Engineer: The target is a bacterial DUF3224 domain-containing protein: MMTRKSAFKITHWEEQDNEQWAGGKLTRTLATKEFTGELEGTAALEAIMLRLPGDDGVMSYVGVERIQCAIDGREGTFILTHHAEARRDERQATWKILPGSGTGGLTGIHGSGSITPDHDFILTYAFDEQ

The starting nanobody, numbered sequentially like the target, is: QVQLQESGGGLVQAGGSLRLSCKASGIPVIINEMTWYRQAPGKERELVALIFGKDYTYTVDSVKGRFTISRDNVQNTVYLEMNNLKPEDTAVYYCNAIQFISFTGYWGQGTQVTVSS

Modelled complex:
């Protein structure tokens, strides 16, 4: 597996729909990103965000992110799926390259992504054999 | 780099008012849950108020009706309006951000609020 690091910024953030009830708030969110560094490109994320009520700080989201990029001399797209939870003092996040989602030079890509404390994107990936 | 910088603290007499500011750089405040915490000497840090999304705010009961959190997306700043201050409100006030995408947390350095009797 190869590991690559990129800086990124959020270029657009749009809260489209939300629903509030006694059990919390659900928000449909669209976001776009720009990556620079070892992965160069753009992304669009569609997410459903949940915030539970109270001061416990419980949040969760799921999302689907389409990344269009150049990495290691290859160009194409892939899908990164997101599942994350946060509590006041605990955070868990899983970002996976959806197997079979790669296009063009990224056909057969698989792996995972993460964000460093310095807000850098880390992609760990390989290609399917054959 | 994401940075949070608090300002607006100081010394005030009981019954007075202060407005704290938390200016963010490197990230829009709207994509975060923004929270004010405070910590008095010898005590644990406690949540005071938070804001997230377009219009959700929460304020703890001990300061409800006296403190109001708000956000200015153009200036990229979150405010804590503190009215009818009491000596027990004396603390260092911290701004915190949890970014929705990564759930990465960021802290400011704090601003001292001292309320004299």
């Amino acid at each position: 597996m190869m590991t690559r690091k990129s800086a990124f910024k959020i270029t657009h953030w749009e809260e489209q729909d939300n629903e509030q009830w006694a059990g919390g708030k659900l928000t449909r969110t669209l976001a776009t990103k720009e990556f620079t560094g070892e992965l160069e490109g753009t992304a669009a994320l569609e997410a459903i965000m949940l915030r539970l009520p109270g001061d416990d700080g419980v949040m969760s989201y799921v999302g689907v992110e389409r990344i269009q990029c150049a990495i290691d001399g290859r160009e194409g797209t892939f899908i990164l799926t997101h599942h994350a939870e946060a509590r006041r003092d605990e955070r868990q996040a899983t970002w996976k390259i959806l197997p079979g989602s790669g296009t063009g030079g990224l056909t057969g890509i698989h792996g995972s992504g993460s964000i460093t404390p310095d807000h850098d994107f880390i992609l760990t990936y390989a290609f399917d054999e054959q | 780099q994401v940075q949070l910088q608090e300002s607006g603290g100081g010394l005030v007499q009981a019954g007075g008012s202060l407005r704290l500011s938390c200016k963010a750089s490197g990230i829009p405040v709207i994509i975060n849950e923004m929270t004010w915490y405070r910590q008095a000497p010898g005590k644990e840090r406690e949540l005071v108020a938070l804001i997230f999304g377009k219009d959700y705010t929460y304020t703890v009961d001990s300061v409800k009706g006296r403190f109001t959190i708000s956000r200015d997306n153009v200036q990229n700043t979150v405010y804590l309006e503190m009215n009818n201050l009491k000596p027990e409100d004396t603390a260092v006030y911290y701004c915190n951000a949890i970014q929705f995408i990564s759930f990465t947390g960021y802290w400011g350095q704090g601003t001292q609020v001292t309320v004299s009797s």

Analyst: All structures and outcomes here are computed, not measured.

Engineer: First comes G53R/T104S. Binder G53, in CDR2, grazes target E15 and K25; T104, in CDR3, brushes target R91, I115 and P117. Which is predicted to bind more tightly, candidate or starting baseline?

Analyst: The baseline. The candidate has no reliable pose, so the cause is unclear.

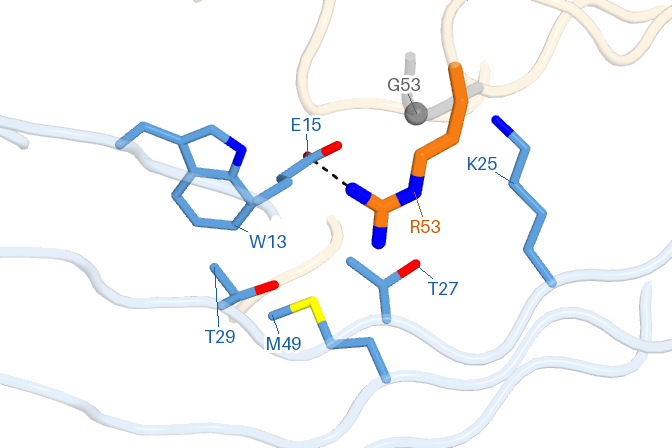
G53R near target E15 and K25, with old side chains gray, new ones orange and target residues blue. The close-ups each come from a single predicted structure, whose polar contacts are dashed; the discussion ignores those that don't recur across predictions.

Engineer: Next, G53A/F103W. Binder F103, in CDR3, lies against target M59, Y61, R91 and their neighbours. Does this favour predicted binding?

Analyst: It seems neutral, so the baseline stays. W103 adds target A93 and W95 but loses S60 and the backbone hydrogen bond to R91, perhaps an even trade. A53 makes little contact.

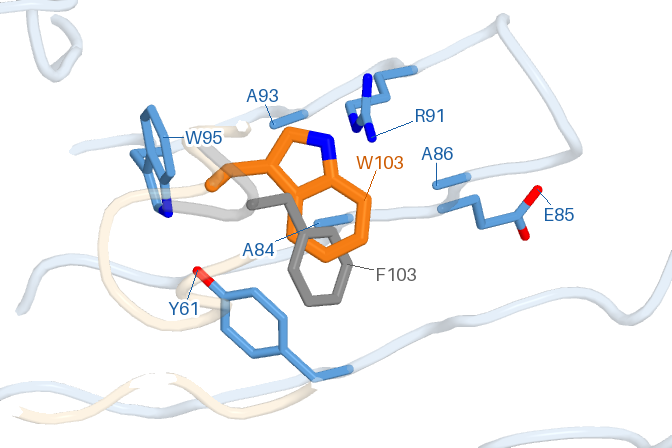
F103W among target Y61, R91, A93 and W95.

Engineer: Binder F52 and Y56, in CDR2, both touch target K25, and F52 also meets R51. Would F52L/Y56R tighten or loosen the modelled grip?

Analyst: Loosen it greatly, leaving no dependable pose. Aromatic rings suit lysine and arginine side chains; removing both rings and adding positive charge may be costly.

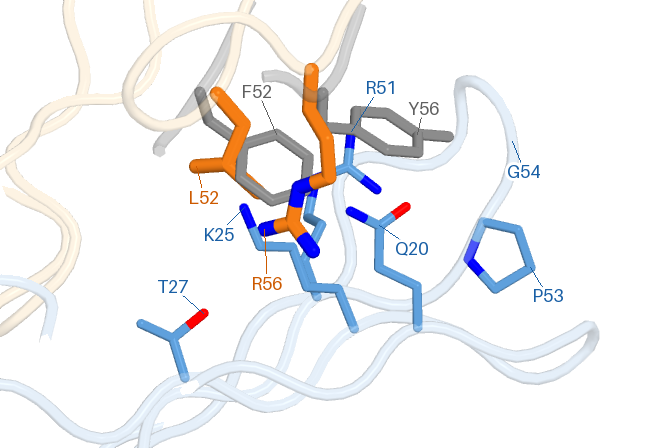
F52L/Y56R laid onto the baseline's pose, near target K25 and R51.

Engineer: F52I/Y58N replaces that same F52, plus binder Y58, which rests on target loop residues G54 and D55. Is poorer binding expected?

Analyst: Yes. The pose is uncertain, but two aromatic contact surfaces are gone, which could explain it.

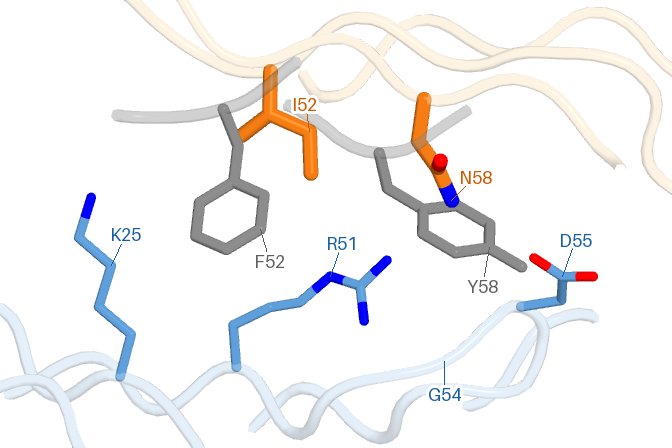
F52I/Y58N near target K25, R51, G54 and D55.

Engineer: Binder D55 forms a salt bridge with target K25, which Y56 also touches. Would predictions prefer D55W/Y56F?

Analyst: No, they prefer the baseline. No trustworthy pose emerges. Tryptophan cannot keep the salt bridge, though Y56's lost hydroxyl may matter too.

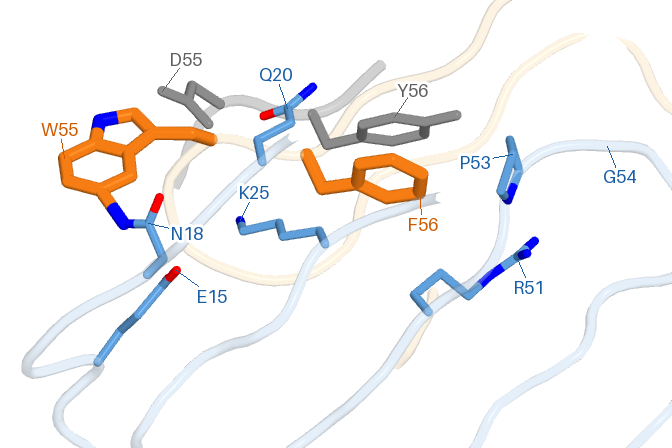
D55W/Y56F around target K25 and R51.

Engineer: G53D/S102T changes the glycine near target E15 and the CDR3 serine against target I115. How does predicted affinity compare?

Analyst: It falls far short, with the pose unresolved. Aspartate might repel E15, but the threonine could share the blame.

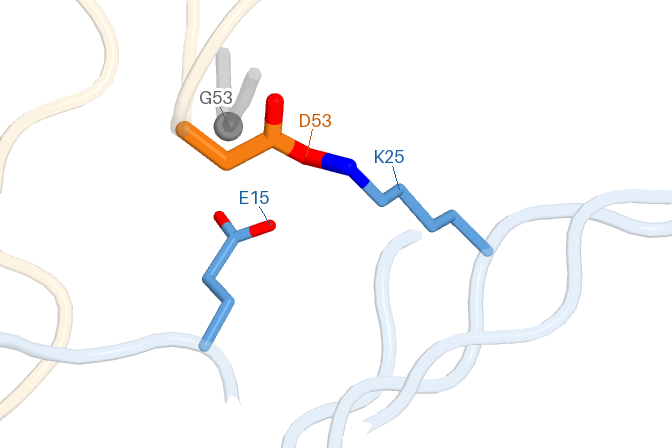
G53D beside target E15 and K25.

Engineer: F52Y/G53K changes the ring on target K25 and R51 and the glycine next to it. Which binds more tightly in the predictions?

Analyst: The candidate, by far, and it becomes the baseline. Y52 adds target M59. K53 forms a salt bridge with target E15, hydrogen-bonds to T29 and touches M49, plausibly filling empty space with a complementary charge. Charge alone may not suffice, given the earlier arginine candidate, and neither edit is isolated.

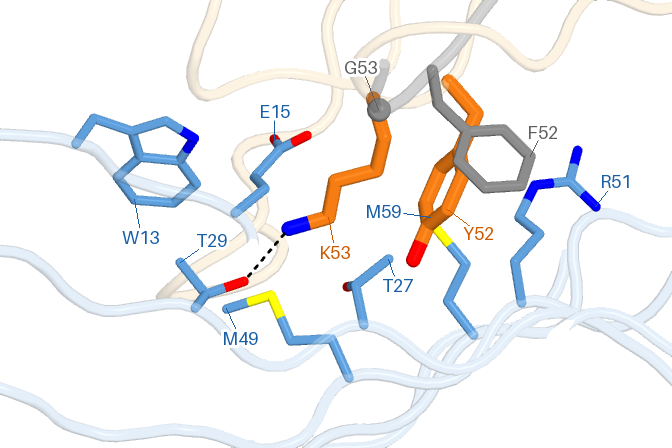
F52Y/G53K with target E15, T29, M49, R51 and M59.

Engineer: Binder Y52 now touches target K25, R51 and M59, while F100, in CDR3, covers target W13 and M49. Does Y52F/F100G favour or disfavour computed binding?

Analyst: It strongly disfavours it, and no convincing pose remains. Glycine would leave that hydrophobic patch bare, and the tyrosine hydroxyl goes too.

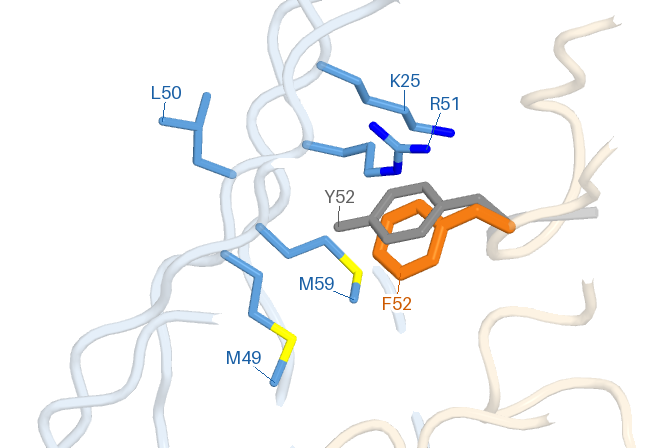
Y52F near target K25, R51 and M59.

Engineer: L50V/Y52I alters that tyrosine and binder L50, in CDR2, which leans on target R51. Does the predicted grip tighten or loosen?

Analyst: It loosens sharply, without a credible pose. Short, branched side chains may cover R51 poorly. Each candidate so far lacking a ring at 52 fares worse, though always with a second edit.

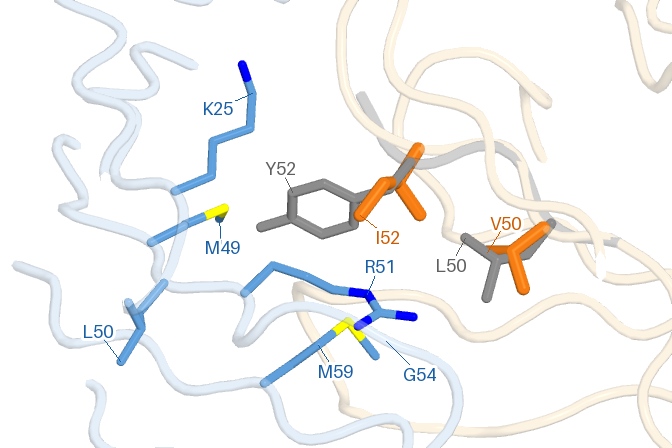
L50V/Y52I laid onto the baseline's pose, near target K25, R51 and M59.

Engineer: Y52F/G105D pairs the tyrosine edit with a change to a CDR3 glycine that skims target R91. Might we expect poorer binding?

Analyst: Yes, much poorer, despite a new salt bridge from D105 to R91. F52 loses target M59, binder F100 loses target W13, and F103 loses S60. The lost packing may outweigh the charge pair.

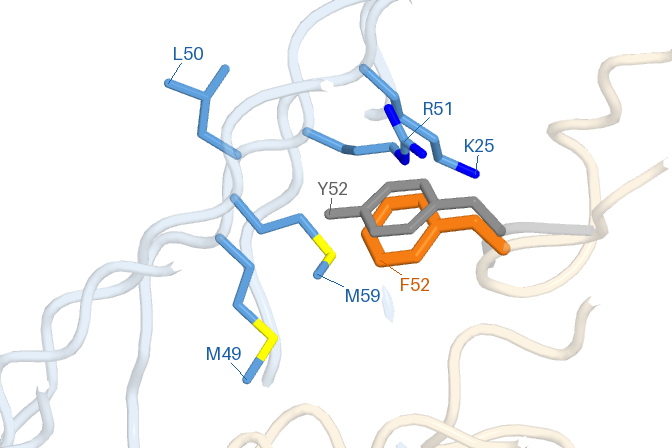
Y52F beside target K25, R51 and M59.

Engineer: And Y52F/Q99T, where binder Q99, in CDR3, hydrogen-bonds to target H119? Would it be preferred?

Analyst: No, the baseline is predicted to bind far better. Shorter T99 hardly reaches H119, and F52 again misses M59. Every candidate reverting Y52 to phenylalanine drops steeply, suggesting the tyrosine matters, although none tests it alone.

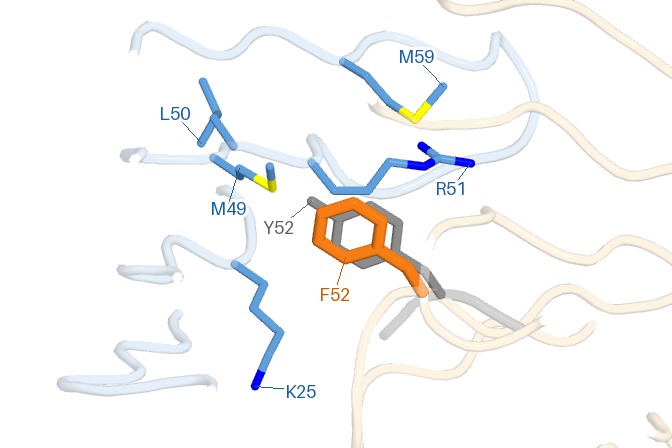
Y52F with target K25, M49, R51 and M59.

Engineer: L50F/S102G changes the binder's contacts with target R51 and I115, respectively. How does predicted affinity compare?

Analyst: It outperforms the baseline and replaces it. F50 still meets R51. G102 makes a backbone hydrogen bond to target Y61, taking over from binder I101, and Y56 gains one to target G23's backbone. Glycine's flexibility may help the loop settle, but credit cannot be divided.

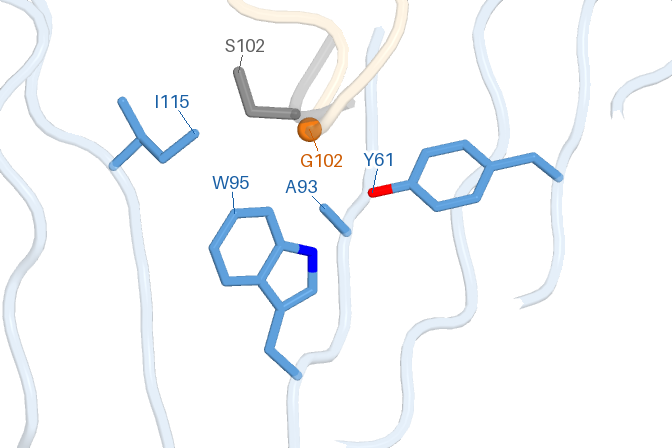
S102G near target Y61, W95 and I115.

Engineer: Now F50Y/G102V, with F50 on target R51 and G102 bonded to target Y61. Which side has the tighter predicted binding?

Analyst: The baseline. Yet Y50 adds a hydrogen bond to target G54's backbone, and V102 keeps the Y61 bond while reaching A93, W95 and I115. These added contacts do not explain the decline.

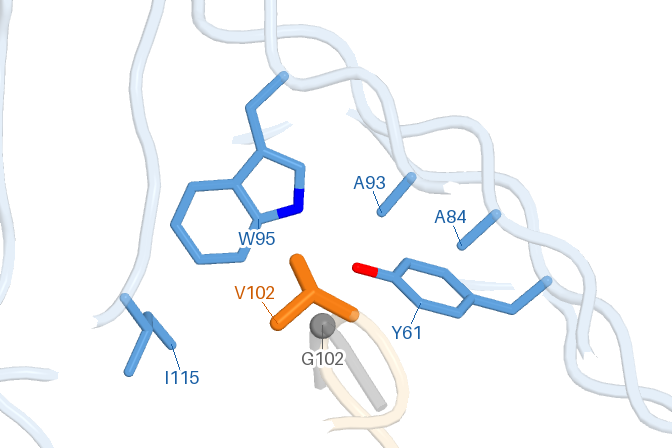
G102V among target Y61, A93, W95 and I115.

Engineer: Binder F100 sits on target W13 and M49, and T104 now rests on target I115. Does F100L/T104V favour modelled binding?

Analyst: It does, giving a new baseline. Both positions keep their partners, and binder Y106 gains a hydrogen bond to target P117's backbone. Nonpolar valine may suit I115 better than threonine, while leucine apparently suffices at 100.

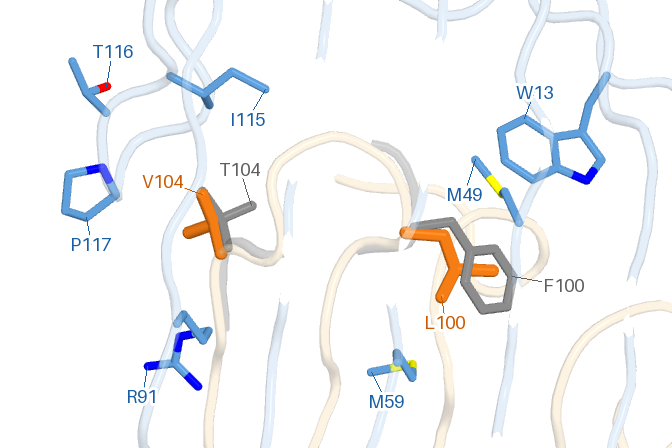
F100L/T104V with target W13, M49 and I115.

Engineer: Binder I31, in CDR1, touches target I10 and W13, and Y58 still lies on target G54 and D55. Would I31S/Y58N tighten or loosen the predicted grip?

Analyst: Neither, likely; the baseline stands. S31 keeps W13, binder P28 picks up I10, and N58 only grazes target D55. This tolerance hints that F52I drove the earlier F52I/Y58N decline, albeit in a different background.

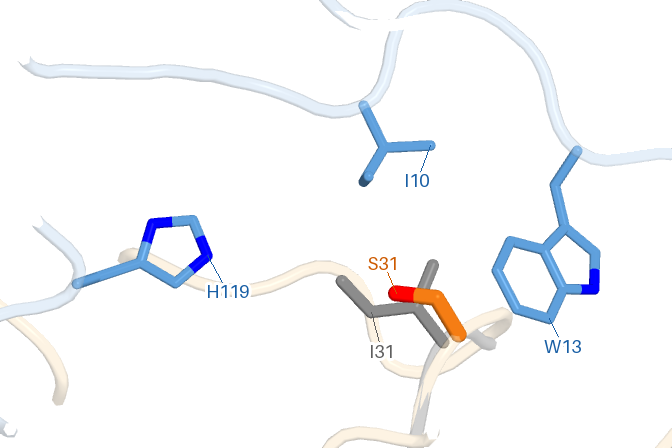
I31S near target I10 and W13.

Engineer: F50L/I101L changes the ring on target R51 and the CDR3 isoleucine against target W13, L45 and W95. Is poorer binding expected?

Analyst: No, it should be similar, and the baseline stays. L50 retains R51, while L101 keeps W13 and L45 but loses W95. The ring at 50 thus looks dispensable, hinting that S102G mattered more in their earlier pairing.

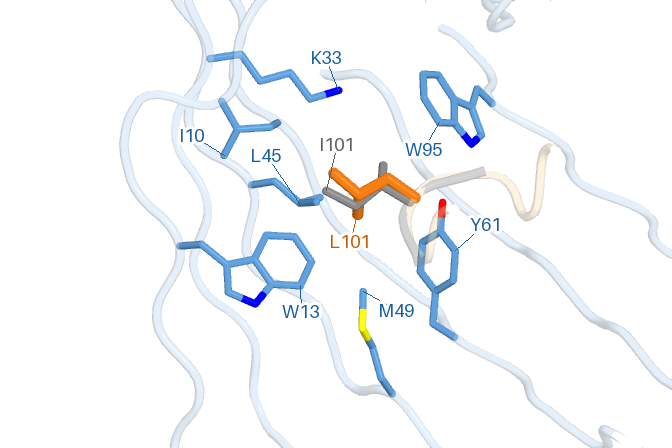
I101L among target W13, L45 and W95.

Engineer: Which design is best overall?

Analyst: The one carrying L50F/F52Y/G53K/F100L/S102G/T104V, predicted to bind far better than the start, with a confident interface: QVQLQESGGGLVQAGGSLRLSCKASGIPVIINEMTWYRQAPGKERELVAFIYKKDYTYTVDSVKGRFTISRDNVQNTVYLEMNNLKPEDTAVYYCNAIQLIGFVGYWGQGTQVTVSS

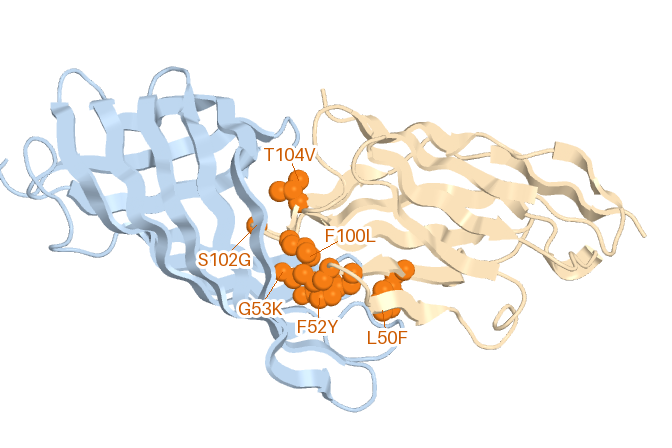
The final complex, target pale blue and binder pale orange, with side chains that differ from the start as orange spheres.

Engineer: What does this target want from a binder?

Analyst: In CDR2, the predictions favour tyrosine at 52 against target K25, R51 and M59, and lysine at 53. In the final model that lysine touches target E15 and hydrogen-bonds to T27 and T29, without the earlier salt bridge. Binder E33 and D55 supply negative charges for target R51 and K25, with Y56 alongside.

In CDR3, they favour hydrophobic side chains at 100 and 101 over target W13, glycine at 102 by Y61, a large aromatic at 103 between M59 and R91, and valine at 104 on I115. Binder positions 31 and 58 look more forgiving.

Since all edits come in pairs, the cautions are inferences: avoid replacing Y52, placing an acid at 53, removing the charge at 55 or stripping the side chain from 100. Extra contacts alone do not ensure better predicted binding.